A leucine in a short loop lay at the center of this site on Desulfitobacterium glutamate decarboxylase, with helical glutamates and a strand tryptophan nearby.

Target sequence: MWTVIYIAPNKAIAEKYKKALSEEGMLVQLRPIGSAHLGDHASVEILVPESEAEEAHEIITSYMGS

Starting antibody Fv: VH: EVQLVQSGAEVKKPGESLKISCKGSGYTSDIYFIGWVRQMPGKGLEWMGIISPLKSRTRYSPSFQGQVTISADKSITTAYLQWSSLKASDTAMYYCARADDNGQFQYWGQGTLVTVSS VL: DIVMTQTPLSSPVTLGQPASISCRSSQSLSDGGGLTLLSWLQQRPGQPPRLLIYDVSNRFSGVPDRFSGSGAGTDFTLKISRVEAEDVGVYYCMQGFSGLYTFGGGTKVEIK

Predicted structure:
């Protein structure tokens, strides 16, 4: 099961965090929230498999502190 | 073009160890996944596990946890599947496959036939 | 574990006629946002698997447009609009929704 671990404010931030998680070897999916006409400004859900959720959250928290 | 070339066929006896390889070429990114798939003679496909070579992060299917070891050497773009002690029931074709960072397995190796018999 | 059930097990088809293969999952692969890691693979006799369709309905590069995928939730379908001799083989659905991948049991397409 995929679970949301973070909601990024836009596509650019979401892709940055996806890259960080993927570099740690995680499968990562991005899901924009809301209307398609928001484009790159839409908030984006970041999802990982549920078994990875706790570690993924730790990775994102560490990345944000840098 | 992405290509996966697996090591050659193996004939082994029960109790012997074995390590087979999957060498990739044409990769454009260091972020990818390698999966291993078993196909027993005349049977369907069975997922064994997945590795992200960049950090050697592995996930095994429950049926294969503790039965095999998946590893990688990212410096030569090669993933491995190994047994410490083969059983006759390990006789099968083994495929490797490469996924992109979205988890889509787009490229498949030619397979390695492993035969384990006394 | 998500169990993938394919029907039919065997699909004999006359050349030029359509074929339809069903894959049903033991739980929904949709979470309402289009996040569905459902693929279709083709394995011709004596060959490795190859990717045909990814994310339910997207054809992989080089796959003829006679192959199409559809579905949502627990029910997914691969269609071949006009079966050709080269389409003989076993077709598998594959899901990645659980964070580990699983396959359907396969459907053999053959010319009758």
């Amino acid at each position: 099961m995929w679970t949301v671990i973070y909601i990024a404010p836009n596509k650019a931030i979401a892709e940055k965090y996806k890259k960080a998680l993927s570099e740690e070897g995680m499968l990562v999916q991005l899901r924009p929230i809301g209307s398609a006409h928001l484009g790159d400004h839409a908030s984006v859900e970041i999802l990982v498999p549920e078994s990875e959720a706790e570690e993924a959250h730790e990775i994102i928290t560490s990345y944000m502190g840098s | 073009e992405v290509q996966l070339v697996q090591s050659g066929a193996e004939v082994k006896k029960p109790g012997e160890s074995l390590k087979i390889s999957c060498k990739g070429s044409g990769y454009t990114s260091d972020i990818y996944f390698i999966g291993w798939v078993r196909q027993m003679p005349g049977k369907g496909l069975e997922w064994m596990g997945i590795i992200s070579p960049l950090k050697s992060r592995t996930r095994y299917s429950p049926s294969f946890q503790g039965q095999v070891t998946i590893s990688a050497d990212k410096s030569i773009t090669t993933a491995y599947l190994q047994w410490s002690s083969l059983k006759a029931s390990d006789t099968a074709m083994y495929y490797c496959a490469r996924a992109d960072d979205n988890g889509q397995f787009q490229y498949w190796g030619q397979g390695t036939l492993v035969t384990v018999s006394s | 574990d998500i169990v993938m059930t394919q029907t039919p097990l065997s699909s004999p088809v006359t050349l030029g006629q359509p074929a339809s293969i069903s894959c049903r999952s033991s739980q929904s692969l949709s979470d309402g946002g289009g996040l569905t890691l459902l693929s279709w693979l083709q394995q011709r006799p004596g060959q490795p698997p190859r990717l045909l369709i990814y994310d339910v309905s997207n054809r992989f590069s080089g796959v003829p447009d006679r192959f199409s995928g559809s579905g949502a939730g627990t029910d997914f379908t691969l269609k071949i609009s006009r079966v050709e001799a080269e389409d003989v083989g076993v077709y598998y659905c594959m899901q990645g929704f659980s964070g580990l991948y699983t396959f359907g049991g396969g459907t053999k397409v053959e010319i009758k």

All structures and outcomes were computed, and none was measured in an assay. Heavy and light chain residues carry the prefixes H: and L:, target residues carry none, and numbering is sequential along each chain. Each round began from the baseline, the best design up to that point.

Under the round 1 mutations, L to Q at position L:37 and Y to P at position L:101, predicted affinity hardly moved. L:Q37 gained a hydrogen bond to Q29, while L:P101 gave up a faint contact with L27. These changes may have offset each other, and neither mutation was kept.

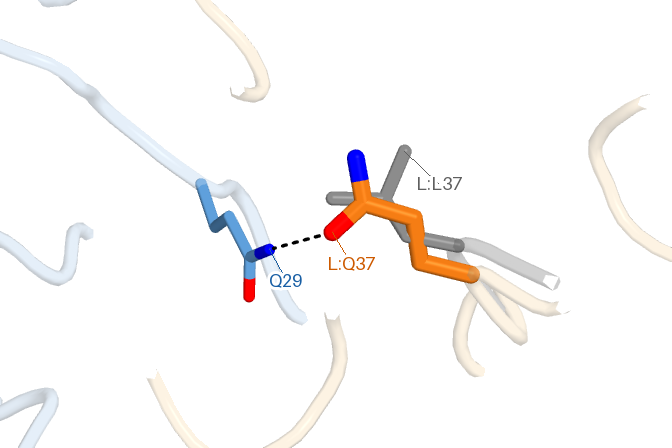
Round 1, L to Q at position L:37 near Q29, with the old binder laid onto the new pose, the old side chain gray, the new one orange and the target blue. Dashes in these pictures mark polar contacts in a single prediction; the description keeps to bonds found in a majority of the models.

In round 2, R to N at position H:57 produced weaker predicted binding. The arginine had rested against G25 and M26 and formed salt bridges with E52 and E55. The variant could not be placed reliably, but a short, neutral asparagine presumably could not replace those charge pairs.

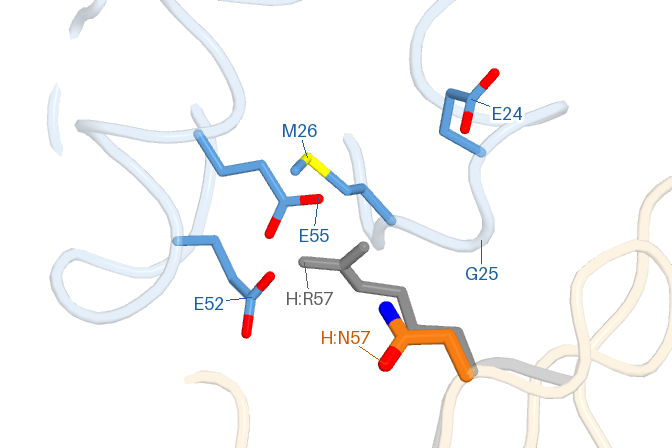
R to N at position H:57, laid onto the earlier pose near E24, G25, M26, E52 and E55.

For round 3, K to Y at position H:55 with S to Y at position L:98, the computed verdict was strongly unfavorable. H:K55 had lain against E24, and L:S98 had grazed M1 and P49. No dependable pose emerged to show which tyrosine was poorly tolerated.

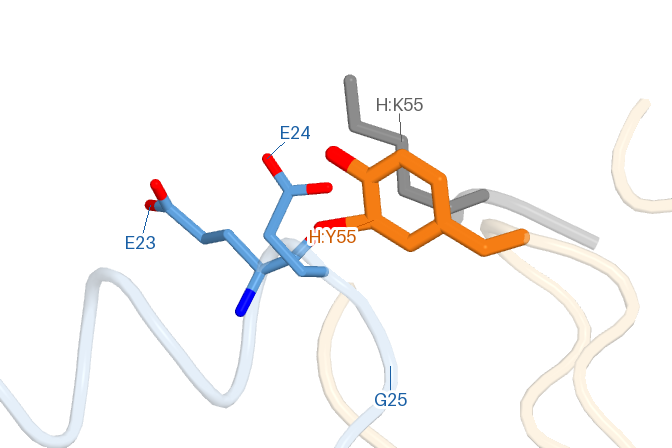
K to Y at position H:55, near E23, E24 and G25.

The round 4 mutant, R to Y at position H:59, was expected to bind more avidly and became the baseline. The arginine had only brushed L27 and E52. The tyrosine packed against L27, P49 and E52 and hydrogen-bonded to E52 and the L27 backbone. A ring tipped with a hydroxyl apparently suited this partly nonpolar, partly polar patch.

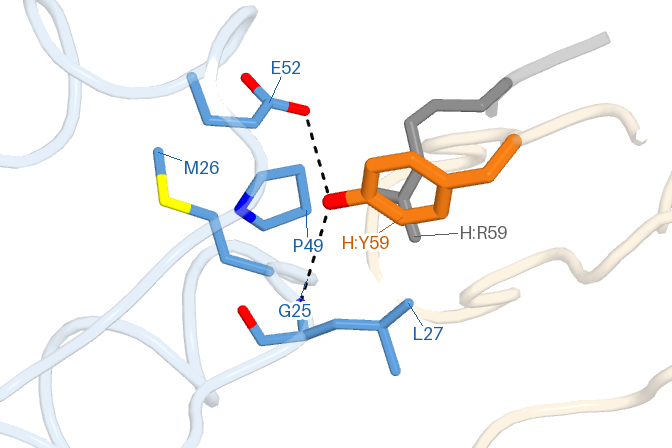
R to Y at position H:59, near L27, P49 and E52.

Round 5 tested R to K at position H:57 and Y to R at position H:59, and the verdict was a predicted loss. H:K57 kept the salt bridges but lost the M26 contact and the hydrogen bond to the E24 backbone. H:R59 traded the tyrosine's contacts for a hydrogen bond to S51. Undoing round 4 probably contributed, leaving the lysine's share uncertain.

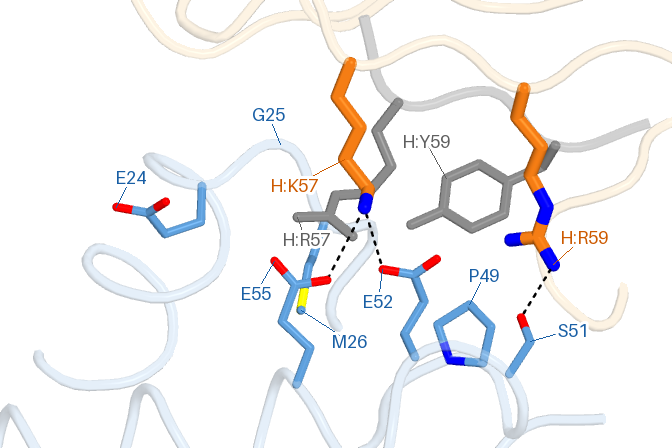
R to K at position H:57 and Y to R at position H:59, near E24, S51, E52 and E55.

With K to Y at position H:55 and R to V at position H:57, the round 6 variant was predicted to associate far less readily. Its placement was uncertain. Valine could not have supplied the salt bridges to E52 and E55, although replacing the lysine beside E24 may also have mattered.

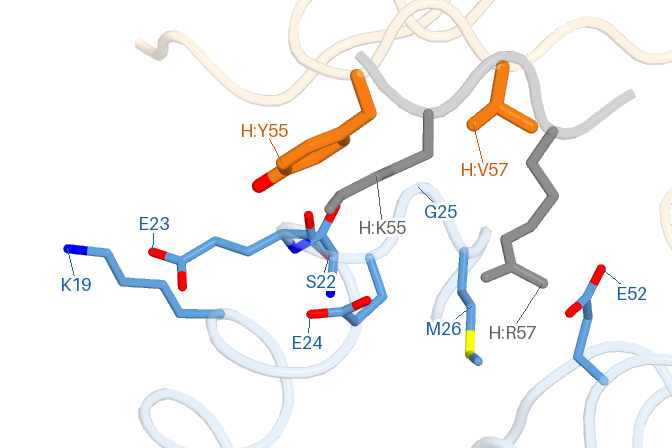
K to Y at position H:55 and R to V at position H:57, near E24, G25, M26 and E52.

Round 7 combined G to L at position H:103, L to F at position L:35, F to Y at position L:97 and G to T at position L:99. Predicted affinity rose, and all four entered the baseline. H:L103 reached W2, where the glycine had only skimmed L27. L:F35 turned a marginal R31 contact into packing, while L:Y97 moved its backbone hydrogen bond from W2 to R31 and also packed there. L:T99 merely grazed W2. Fuller coverage of W2 and R31 plausibly helped, but no single mutation could be credited.

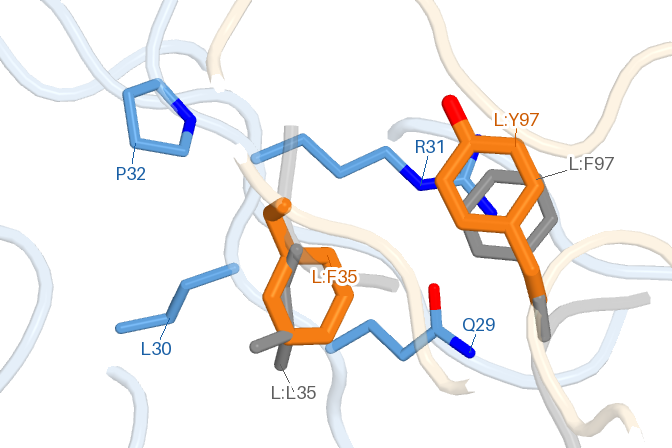
F to Y at position L:97 and L to F at position L:35, near Q29, L30, R31 and P32.

In round 8, F to Y at position H:33, R to G at position H:57, T to I at position L:99 and L to P at position L:100 produced much weaker predicted binding. H:Y33 added a hydrogen bond to the M26 backbone and L:I99 settled against W2, but H:G57 and L:P100 made no lasting contact. Loss of the arginine's salt bridges likely outweighed the additions, even though H:K55 now paired with E52.

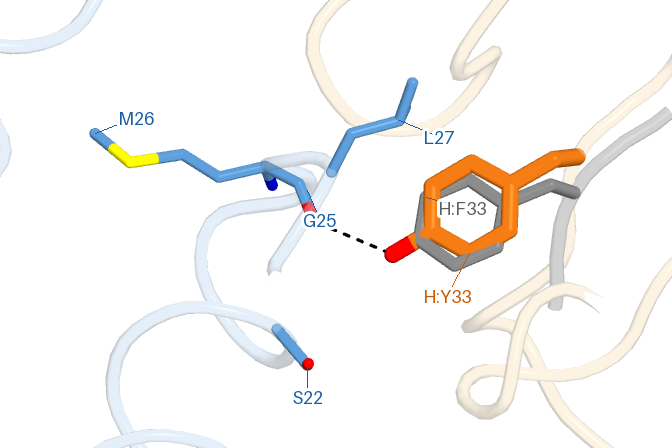
F to Y at position H:33, near S22, G25, M26 and L27.

For round 9, S to W at position H:52 with G to I at position L:33, the computed verdict was strongly unfavorable. H:S52 had sat against G25 and hydrogen-bonded to its backbone, while L:G33 had lightly touched P32, G34 and A36. Tryptophan may have crowded the target loop, but without a trustworthy pose the cause remained open.

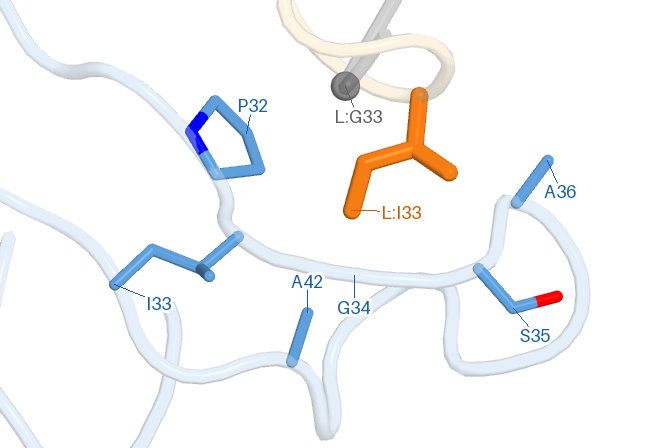
G to I at position L:33, near P32, I33, G34 and A36.

The round 10 mutant, G to Y at position L:96, was expected to bind about as well as the baseline and was not kept. The backbone hydrogen bond to Q29 survived, the one to W2 disappeared, and the ring found no packing partner. Other residues closed on L27 without evident net benefit.

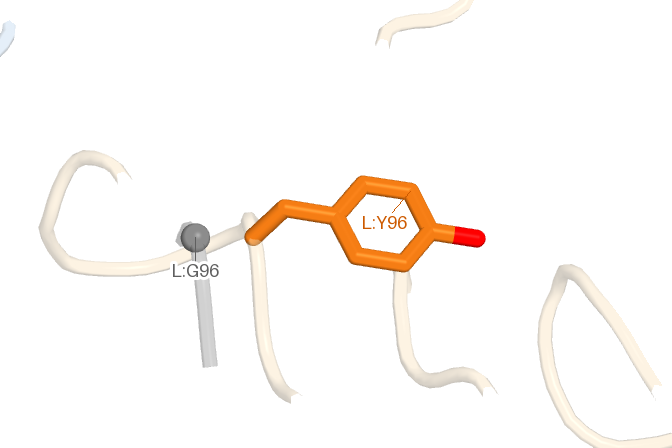
G to Y at position L:96, with no target residue close enough to be drawn.

Round 11 tested F to W at position H:33 together with G to Y at position L:96. The verdict was a predicted gain, and both were carried forward. The phenylalanine had covered M26 and L27; the larger indole also reached S22 and G25 and hydrogen-bonded to the G25 backbone. L:Y96 made only glancing contact and had been neutral alone, so the tryptophan probably drove the gain.

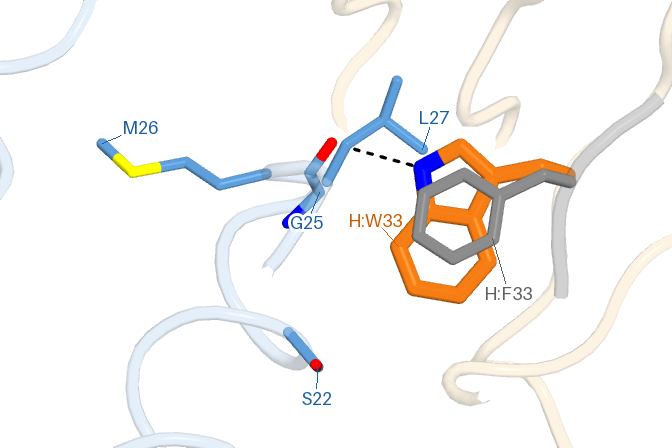
F to W at position H:33, near S22, G25, M26 and L27.

Under Y to R at position L:97 in round 12, predicted affinity fell sharply. The tyrosine had packed against R31, with backbone hydrogen bonds to Q29 and R31. The arginine bonded to W2 through its backbone instead and brought a positive charge close to R31, suggesting repulsion as well as lost packing.

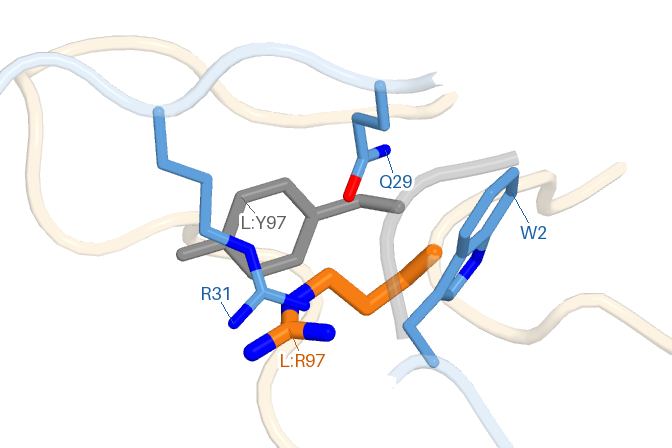
Y to R at position L:97, near W2, Q29 and R31.

In round 13, L to D at position H:54, Y to H at position H:59, N to G at position H:102 and L to T at position L:100 produced much weaker predicted binding. H:H59 kept most of the tyrosine's contacts but not the bond to the L27 backbone. H:G102 lost the hydrogen bond to K18, L:T100 lost packing against W2, L27 and P49, and H:D54 lost a faint E23 contact. Their separate costs could not be resolved.

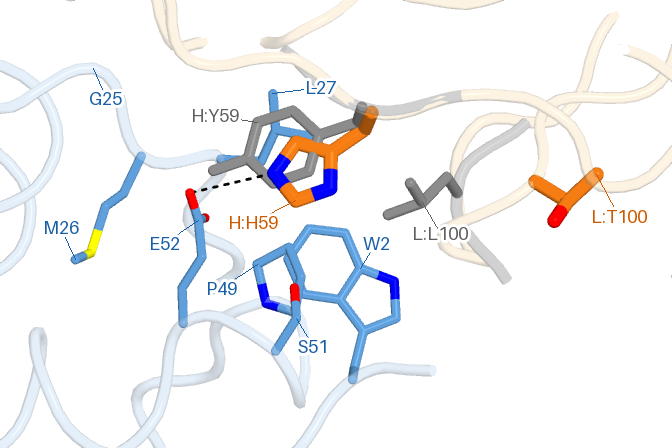
Y to H at position H:59 and L to T at position L:100, near W2, L27, P49 and E52.

For round 14, R to L at position H:57, the computed verdict was strongly unfavorable. Leucine still touched E52, but the salt bridges and the E24 backbone bond vanished, as did the hydrogen bonds of nearby H:Y59. Nonpolar bulk appeared to be a poor substitute for charge at this acidic patch.

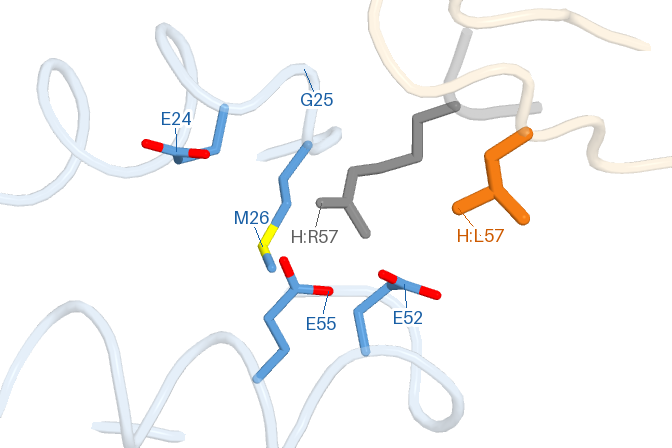
R to L at position H:57, near E24, G25, M26, E52 and E55.

The round 15 mutant, L to F at position L:100, was expected to bind less avidly than the baseline. Both side chains lay against W2, L27 and P49, so the contacts did not explain the decline.

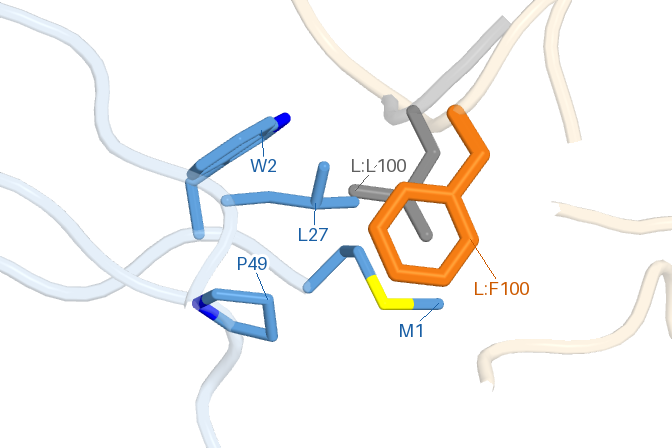
L to F at position L:100, near M1, W2, L27 and P49.

Round 16 tested N to A at position H:102 and G to L at position L:33, and the verdict was a predicted loss. H:A102 could not keep the hydrogen bond to K18, while L:L33 newly contacted the target's I33 and G34. Either the missing bond or the added bulk could have been responsible.

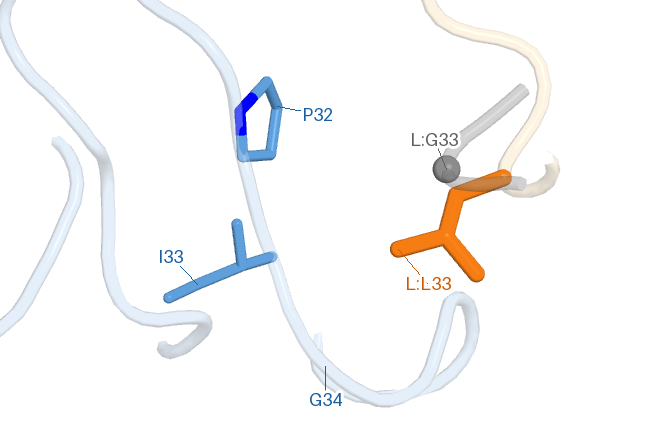
G to L at position L:33, near P32, I33 and G34.

The round 11 design was the best overall, with a confidently modelled interface and far better predicted binding than the start.

Final sequence: VH: EVQLVQSGAEVKKPGESLKISCKGSGYTSDIYWIGWVRQMPGKGLEWMGIISPLKSRTYYSPSFQGQVTISADKSITTAYLQWSSLKASDTAMYYCARADDNLQFQYWGQGTLVTVSS VL: DIVMTQTPLSSPVTLGQPASISCRSSQSLSDGGGFTLLSWLQQRPGQPPRLLIYDVSNRFSGVPDRFSGSGAGTDFTLKISRVEAEDVGVYYCMQYYSTLYTFGGGTKVEIK

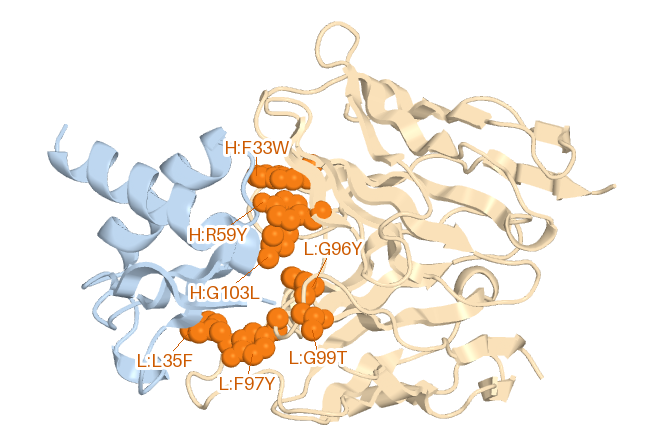
The whole final complex, with the target pale blue, the binder pale orange and side chains that differ from the start as orange spheres.

The predictions favored a binder that enclosed the G25 to L27 loop with aromatic side chains able to hydrogen-bond to its backbone, namely tryptophan at H:33 and tyrosine at H:59. Beside them, they favored the long, positive arginine at H:57 for E52 and E55. Leucine was preferred to phenylalanine at L:100, against W2, L27 and P49, and tyrosine to arginine at L:97, against R31. Support for leucine at H:103, phenylalanine at L:35, a small serine at H:52, lysine at H:55 and an asparagine facing K18 at H:102 came only from combined mutations and was less certain. The models argued chiefly against removing the charge at H:57 or placing a positive charge beside R31 and, more tentatively, against bulky rings at H:52 and H:55.